# Nanobody variants against Enhancer of rudimentary homolog

The target was Enhancer of rudimentary homolog, a small, conserved eukaryotic protein. Its site comprised an exposed β-strand and neighbouring helices bearing both hydrophobic and charged side chains.

Target sequence: MSHTILLVQPTKRPEGRTYADYESVNECMEGVCKMYEEHLKRMNTNSPSITYDISQLFDFIDDLADLSCLVYRADTQTYQPYNKDWIKEKIYVLLRRQAQQAGK

Starting nanobody (VHH, 119 residues): QVQLQESGGGLVQAGGSLRLSCAASGFTVSSYSMGWYRQAPGKEREFVAWISLLGSTSYADSVKGRFTISRDNAKNTVYLQMNSLKPEDTAVYYCARKEYRGLTVTIYWGQGTQVTVSS

In silico complex, binder last:
Amino acid sequence: MSHTILLVQPTKRPEGRTYADYESVNECMEGVCKMYEEHLKRMNTNSPSITYDISQLFDFIDDLADLSCLVYRADTQTYQPYNKDWIKEKIYVLLRRQAQQAGK
Amino acid sequence: QVQLQESGGGLVQAGGSLRLSCAASGFTVSSYSMGWYRQAPGKEREFVAWISLLGSTSYADSVKGRFTISRDNAKNTVYLQMNSLKPEDTAVYYCARKEYRGLTVTIYWGQGTQVTVSS
Repeated sequence: MSHTILLVQPTKRPEGRTYADYESVNECMEGVCKMYEEHLKRMNTNSPSITYDISQLFDFIDDLADLSCLVYRADTQTYQPYNKDWIKEKIYVLLRRQAQQAGK
Repeated sequence: QVQLQESGGGLVQAGGSLRLSCAASGFTVSSYSMGWYRQAPGKEREFVAWISLLGSTSYADSVKGRFTISRDNAKNTVYLQMNSLKPEDTAVYYCARKEYRGLTVTIYWGQGTQVTVSS
């Protein structure tokens, strides 16, 4: 379990910077997915459902001015920074794992 | 013909309790991750509680310790037990089904049930 801080800058304007913290990397990656899911719901307020694939989520991530996270390392007692590409890789692993657990 | 029918909402005094029910048809609740979201007037829809395929639960910080999600596979129903209710809990509560298939995610929401907590 690694405390993880997500750093989000939606546009080039620094006033929009925000952060969230999570108890694990997996919870943080779920948080990124939830951020996109809320975006989709706002754009589709009358629909009873939303559906997306990973390429749509990755496009959303690429459109953010910045997205990164800080992952706590117990061995050094420091936070290691990771960028958008690392976050995308972890989301891919997350979605694959979740689909395997859902498969019969 | 996926359907999610919420019930159990209503008016309750602060400190009270309610149990929301989500009766599912067209699918088996034990085969999907299920959850509850809520939306207060003028606010965005927010996550409340989640139960995974394997029975793991998670909660929004604002409800942790007060709300409990559960499911009854025999009745094909998901529940949200809400204790120690506060006026801030006033919202429409939506049952949700989340499906992970390959690299695709689908979320389906029900119609919602109104919960009003008076002071």

All structures and outcomes came from computational prediction of the interface, and none was measured. Residues are numbered sequentially along each chain rather than by an antibody scheme.

In the starting model, the binder's CDR3 ran alongside the target strand. Binder L103, V105, I107 and framework W109 made backbone hydrogen bonds to target I54, Y52, I50 and P48, respectively. Each variant was built on and compared with the baseline, meaning the best design up to that point.

## 1. K98N

K98N in CDR3 scored below the starting design. The lysine had formed a salt bridge with E37 on a target helix, whereas the asparagine variant could not be placed reliably. A shorter, neutral side chain probably could not replace that charge pairing.

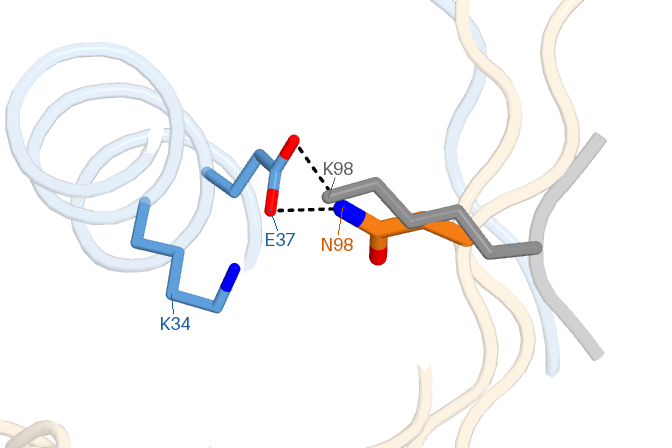
K98N with target K34 and E37, showing the old side chain in gray, the new one in orange and target residues in blue. Each close-up shows one of several predicted models, with close polar atoms joined by dashes; the discussion ignores those that don't recur across predictions.

## 2. T104F

Predicted affinity decreased with T104F. This CDR3 threonine had only grazed target T51, Y52 and D53. The variant's pose was uncertain, but a rigid aromatic ring may have been hard to accommodate beside the strand.

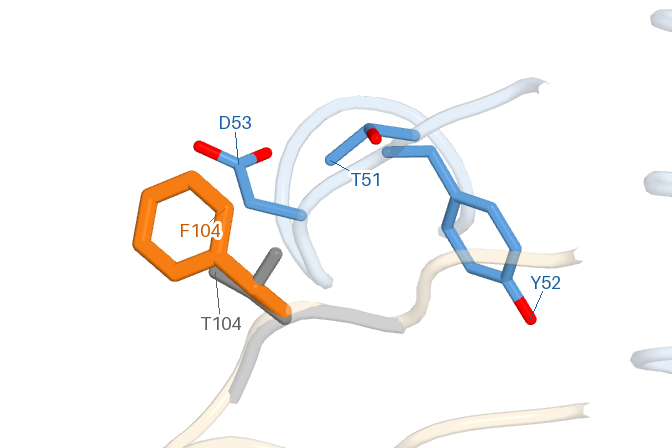
T104F beside target T51, Y52 and D53.

## 3. T106I

T106I in CDR3 was expected to hurt binding. The threonine had hydrogen-bonded to target T51, and no dependable arrangement emerged with isoleucine. Isoleucine keeps the branched shape but lacks the hydroxyl, which suggests that the polar contact mattered.

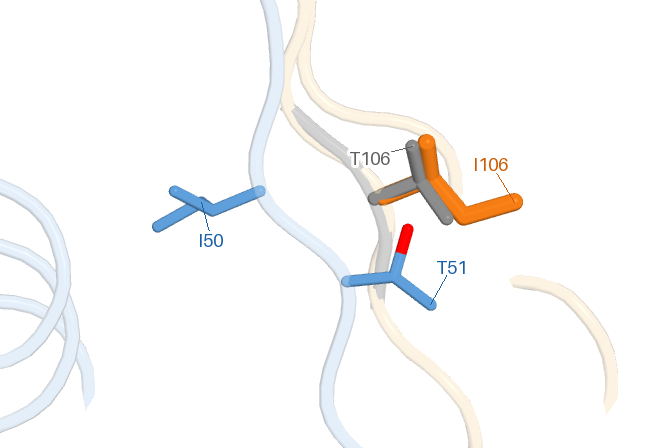
T106I with target I50 and T51.

## 4. V105I

V105I gave a poorer predicted binder. The CDR3 valine had paired with the backbone of target Y52 while resting against target Y52 and L95. The new contacts could not be determined, though the space may have been too snug for an extra carbon.

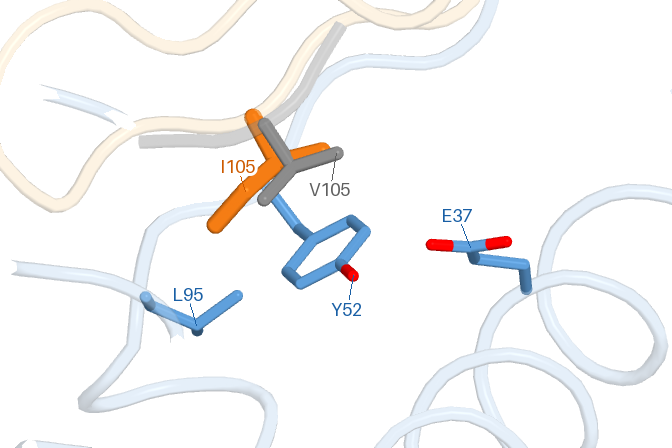
V105I among target E37, Y52 and L95.

## 5. I107Q

I107Q scored below the baseline, which was still the starting design. The CDR3 isoleucine had lain against target E37 and I50 and shared a backbone hydrogen bond with the latter. Glutamine yielded no trustworthy pose, perhaps because a polar amide suited this packed position poorly.

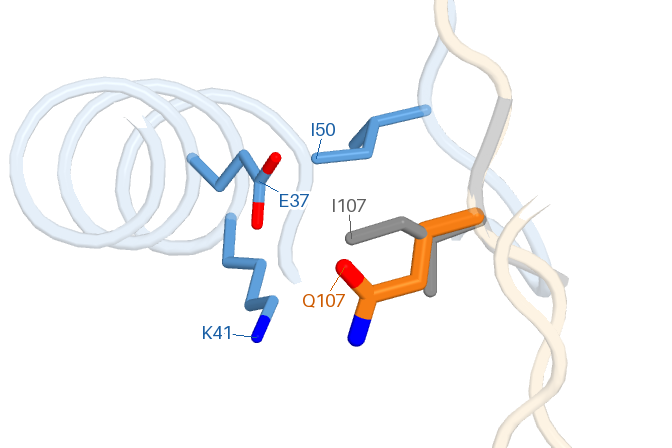
I107Q near target E37, K41 and I50.

## 6. S52R

Predicted affinity increased with S52R, and the change was carried forward. The CDR2 serine had made no consistent contact, while arginine formed a salt bridge with target E30. Its length and positive charge apparently brought an acidic helix surface within reach.

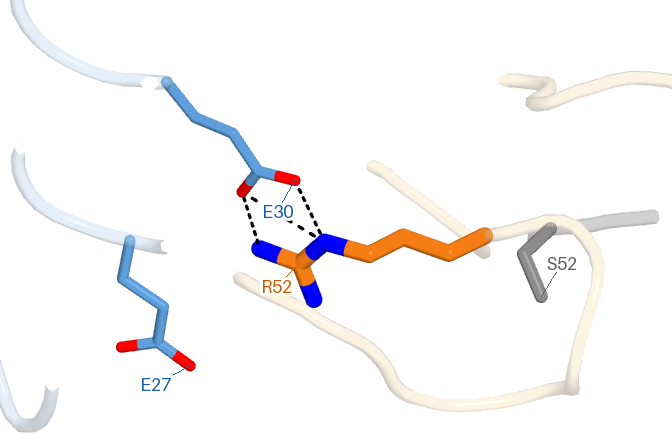
S52R with target E27 and E30.

## 7. Y100N

Y100N in CDR3 produced a poorer predicted binder. Tyrosine had covered target L95, Q98 and A99. Asparagine stayed against the last two and hydrogen-bonded to Q98, but that bond seemingly did not repay the lost hydrophobic contact with L95.

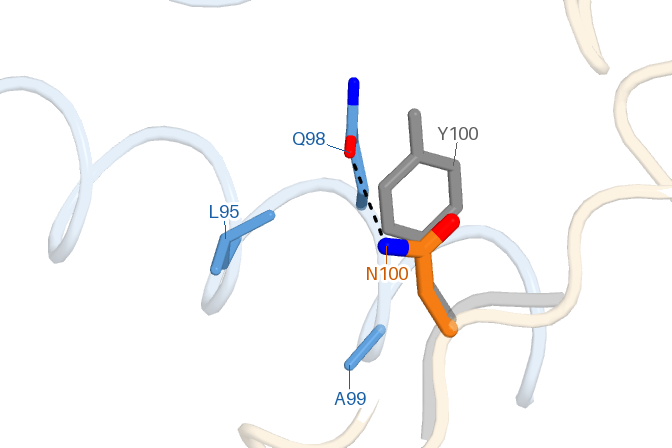
Y100N alongside target L95, Q98 and A99.

## 8. T104R

T104R scored above the baseline and was kept alongside S52R. Where threonine had only brushed the strand, arginine settled against target T51. Its long, flexible side chain may have supplied useful packing. Target D53 was nearby, but no salt bridge to it appeared in this variant.

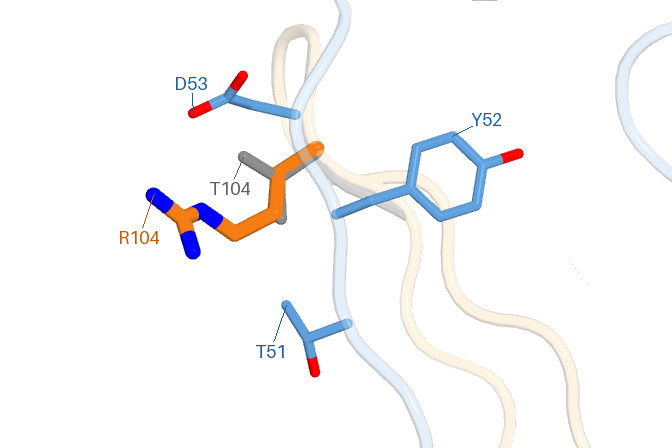
T104R beside target T51, Y52 and D53.

## 9. L53I

L53I in CDR2 was expected to help, and it joined the baseline. Both isomers sat against target Q101 and A102, but binder R52 now gained a salt bridge to target E27. Branching closer to the backbone may have adjusted the loop in the arginine's favor.

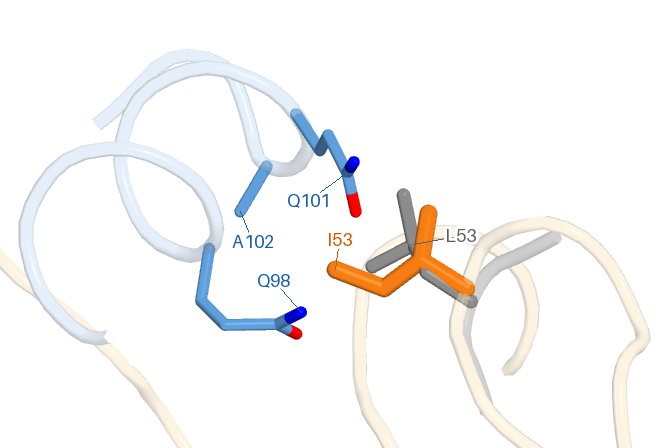
L53I with target Q98, Q101 and A102.

## 10. Y100W

Predicted affinity decreased sharply with Y100W. Like asparagine, tryptophan retained target Q98 and A99, added a hydrogen bond to Q98 and lost L95. Binder R52 also lost its bridge to target E27, binder I53 left target Q101, and binder V105 left target L95.

Binder L103 picked up target L95 and binder R104 formed a salt bridge with target D53, but these gains did not compensate. The larger ring probably disturbed the fit of both CDR2 and CDR3.

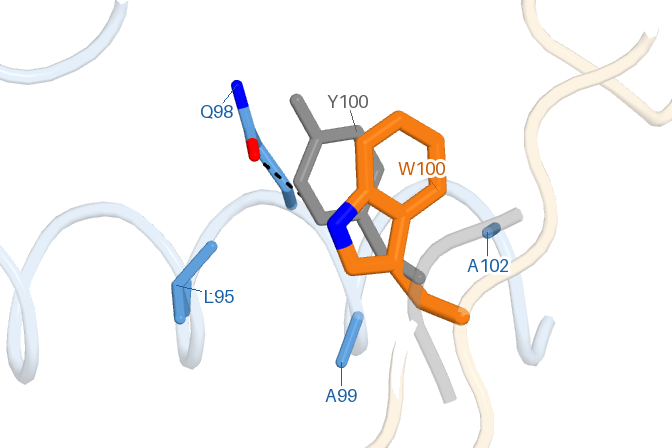
Y100W alongside target L95, Q98, A99 and A102.

## 11. I53T

I53T scored below the baseline. Isoleucine's packing against target Q101 and A102 shrank to a glancing contact with Q101, and binder R52 lost its bridge to target E27. The smaller, more polar threonine probably supported CDR2 less well, despite similar branching.

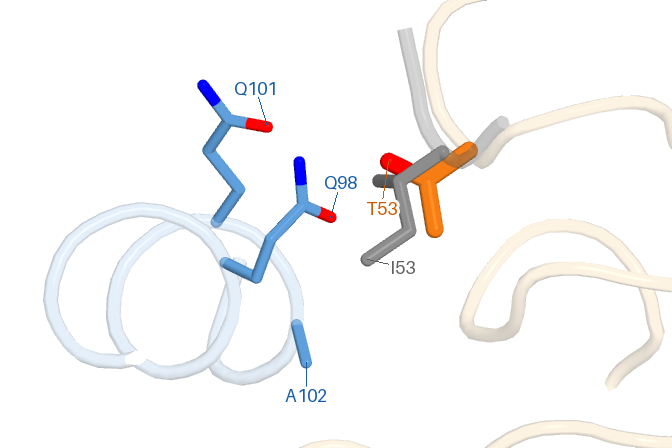
I53T near target Q98, Q101 and A102.

## 12. I107N

I107N made a far poorer predicted binder. Isoleucine had packed between target E37 and I50, while the asparagine variant had no reliably modelled position. Together with I107Q, this pointed to a need for a hydrophobic side chain where strand and helix met.

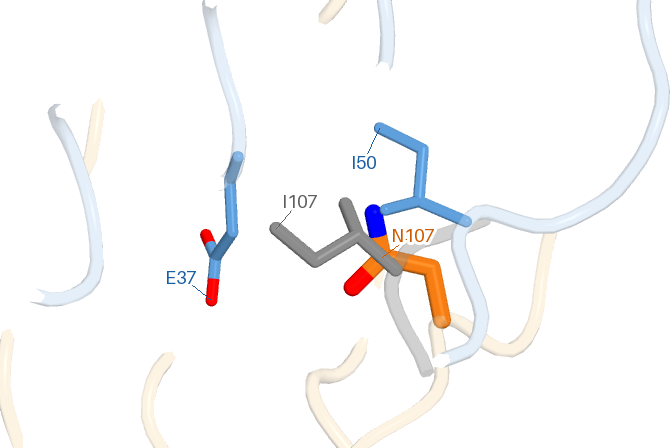
I107N with target E37 and I50.

## 13. R104Y

R104Y was expected to hurt binding considerably. Packing shifted from target T51 to target D53, and a positive charge near that aspartate disappeared. Since phenylalanine had also scored below threonine here, aromatic rings seemed ill suited to the position, apart from any effect of charge.

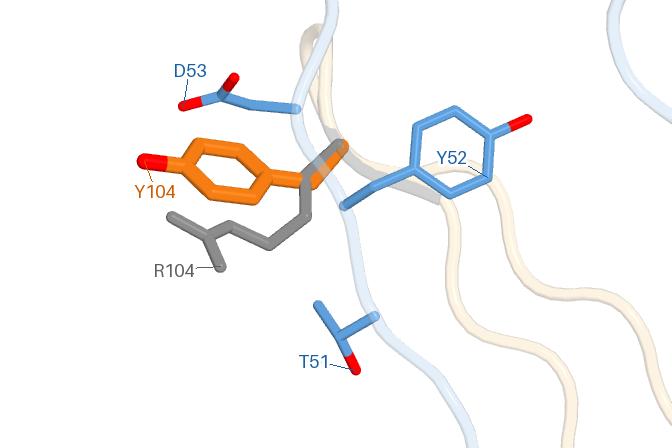
R104Y beside target T51, Y52 and D53.

## 14. Y32I

Y32I in CDR1 scored far below the baseline. Tyrosine had only skimmed target K104, and isoleucine made no lasting contact. Binder R52 lost its bridge to target E27, while binder R104 gained one to target D53. The direct contacts did not explain so large a drop, although the tyrosine may have supported the binder's own loops.

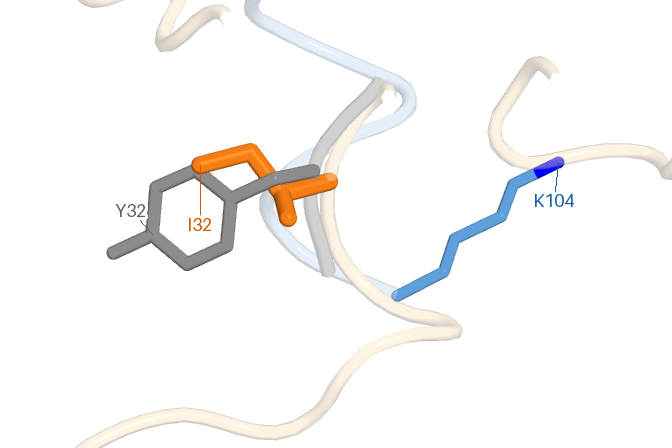
Y32I with target K104.

## 15. L54D

L54D in CDR2 gave a better predicted binder and was retained with S52R/L53I/T104R. Leucine had rested against target Q101, which aspartate scarcely reached, so the contacts did not account for the gain. One possibility is that a charged side chain better suited a partly exposed position.

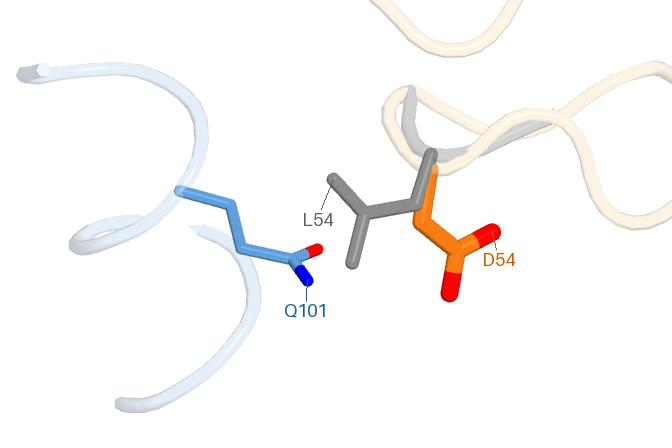
L54D near target Q101.

## 16. R52Y

Predicted affinity decreased steeply with R52Y. Arginine's salt bridges to target E27 and E30 gave way to tyrosine packing against E30, and binder S58 lost a hydrogen bond to target E27. Although binder K98 gained a bridge to target E30, the acidic patch appeared to favor a positive partner at binder position 52.

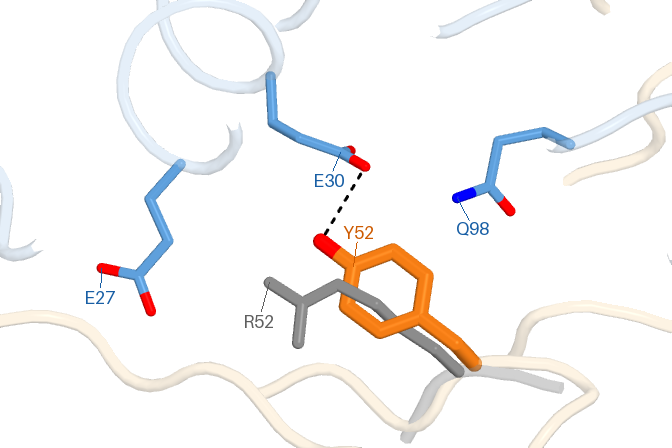
R52Y with target E27, E30 and Q98.

## 17. V105Y

V105Y scored far below the baseline. Valine had fitted against target Y52 and L95, but the tyrosine variant could not be positioned with confidence. As with V105I, added bulk may have crowded the strand pairing.

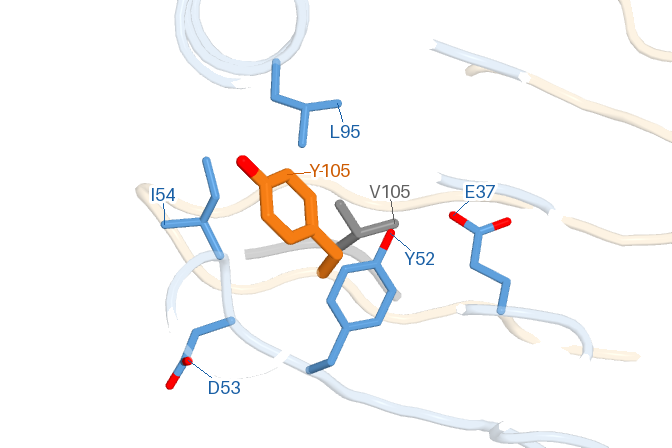
V105Y among target E37, Y52, D53, I54 and L95.

## 18. T57H

T57H in CDR2 left predicted affinity essentially unchanged and was not adopted. Both side chains made only marginal contact with target E27. The hydrogen bond from binder S58 to that glutamate disappeared, suggesting that it contributed little on its own.

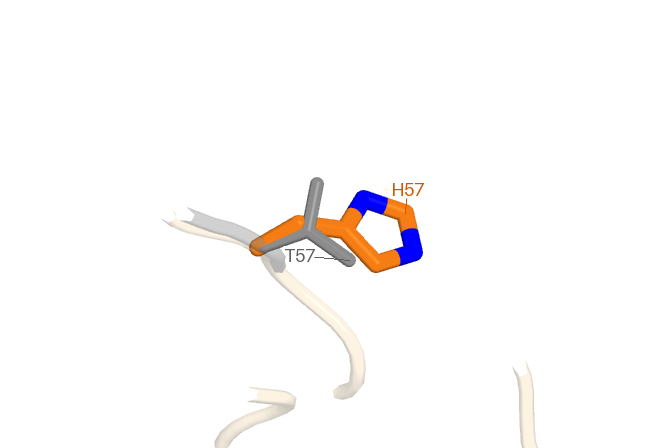
T57H, with no target residue close enough to be drawn.

## Final design

The best design overall was S52R/L53I/L54D/T104R. It scored far above the start, and its interface was predicted with confidence.

Final sequence: QVQLQESGGGLVQAGGSLRLSCAASGFTVSSYSMGWYRQAPGKEREFVAWIRIDGSTSYADSVKGRFTISRDNAKNTVYLQMNSLKPEDTAVYYCARKEYRGLRVTIYWGQGTQVTVSS

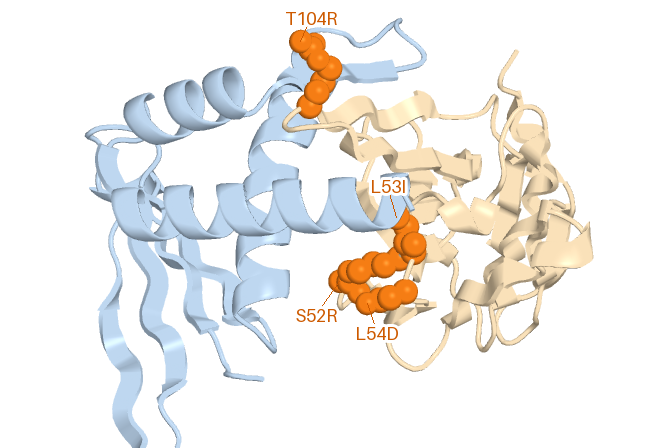
The final complex, with the target in pale blue, the binder in pale orange and the side chains that differ from the start as orange spheres.

## What this target wants from a binder

The predictions favored a CDR3 paired backbone to backbone with the target strand. On the binder, they preferred compact valine at 105, hydroxyl-bearing threonine at 106, hydrophobic isoleucine at 107 and flexible arginine at 104. Binder L103, Y108 and W109 added packing, and framework E44 formed a salt bridge with target R42, but these positions were not varied.

Against the helices, the predictions favored long, positive side chains facing glutamates: binder K98 at target E37, and binder R52 at target E27 and E30. The target's C-terminal helix was best matched by binder Y100 and I53, while aspartate was preferred to leucine at binder position 54.

The same predictions argued against extra bulk at binder position 105, amides at 107, aromatics at 104, neutral residues at 52 or 98, and the tested replacements for Y32 and Y100. A new hydrogen bond or salt bridge did not raise predicted affinity in the variants that also gave up established contacts.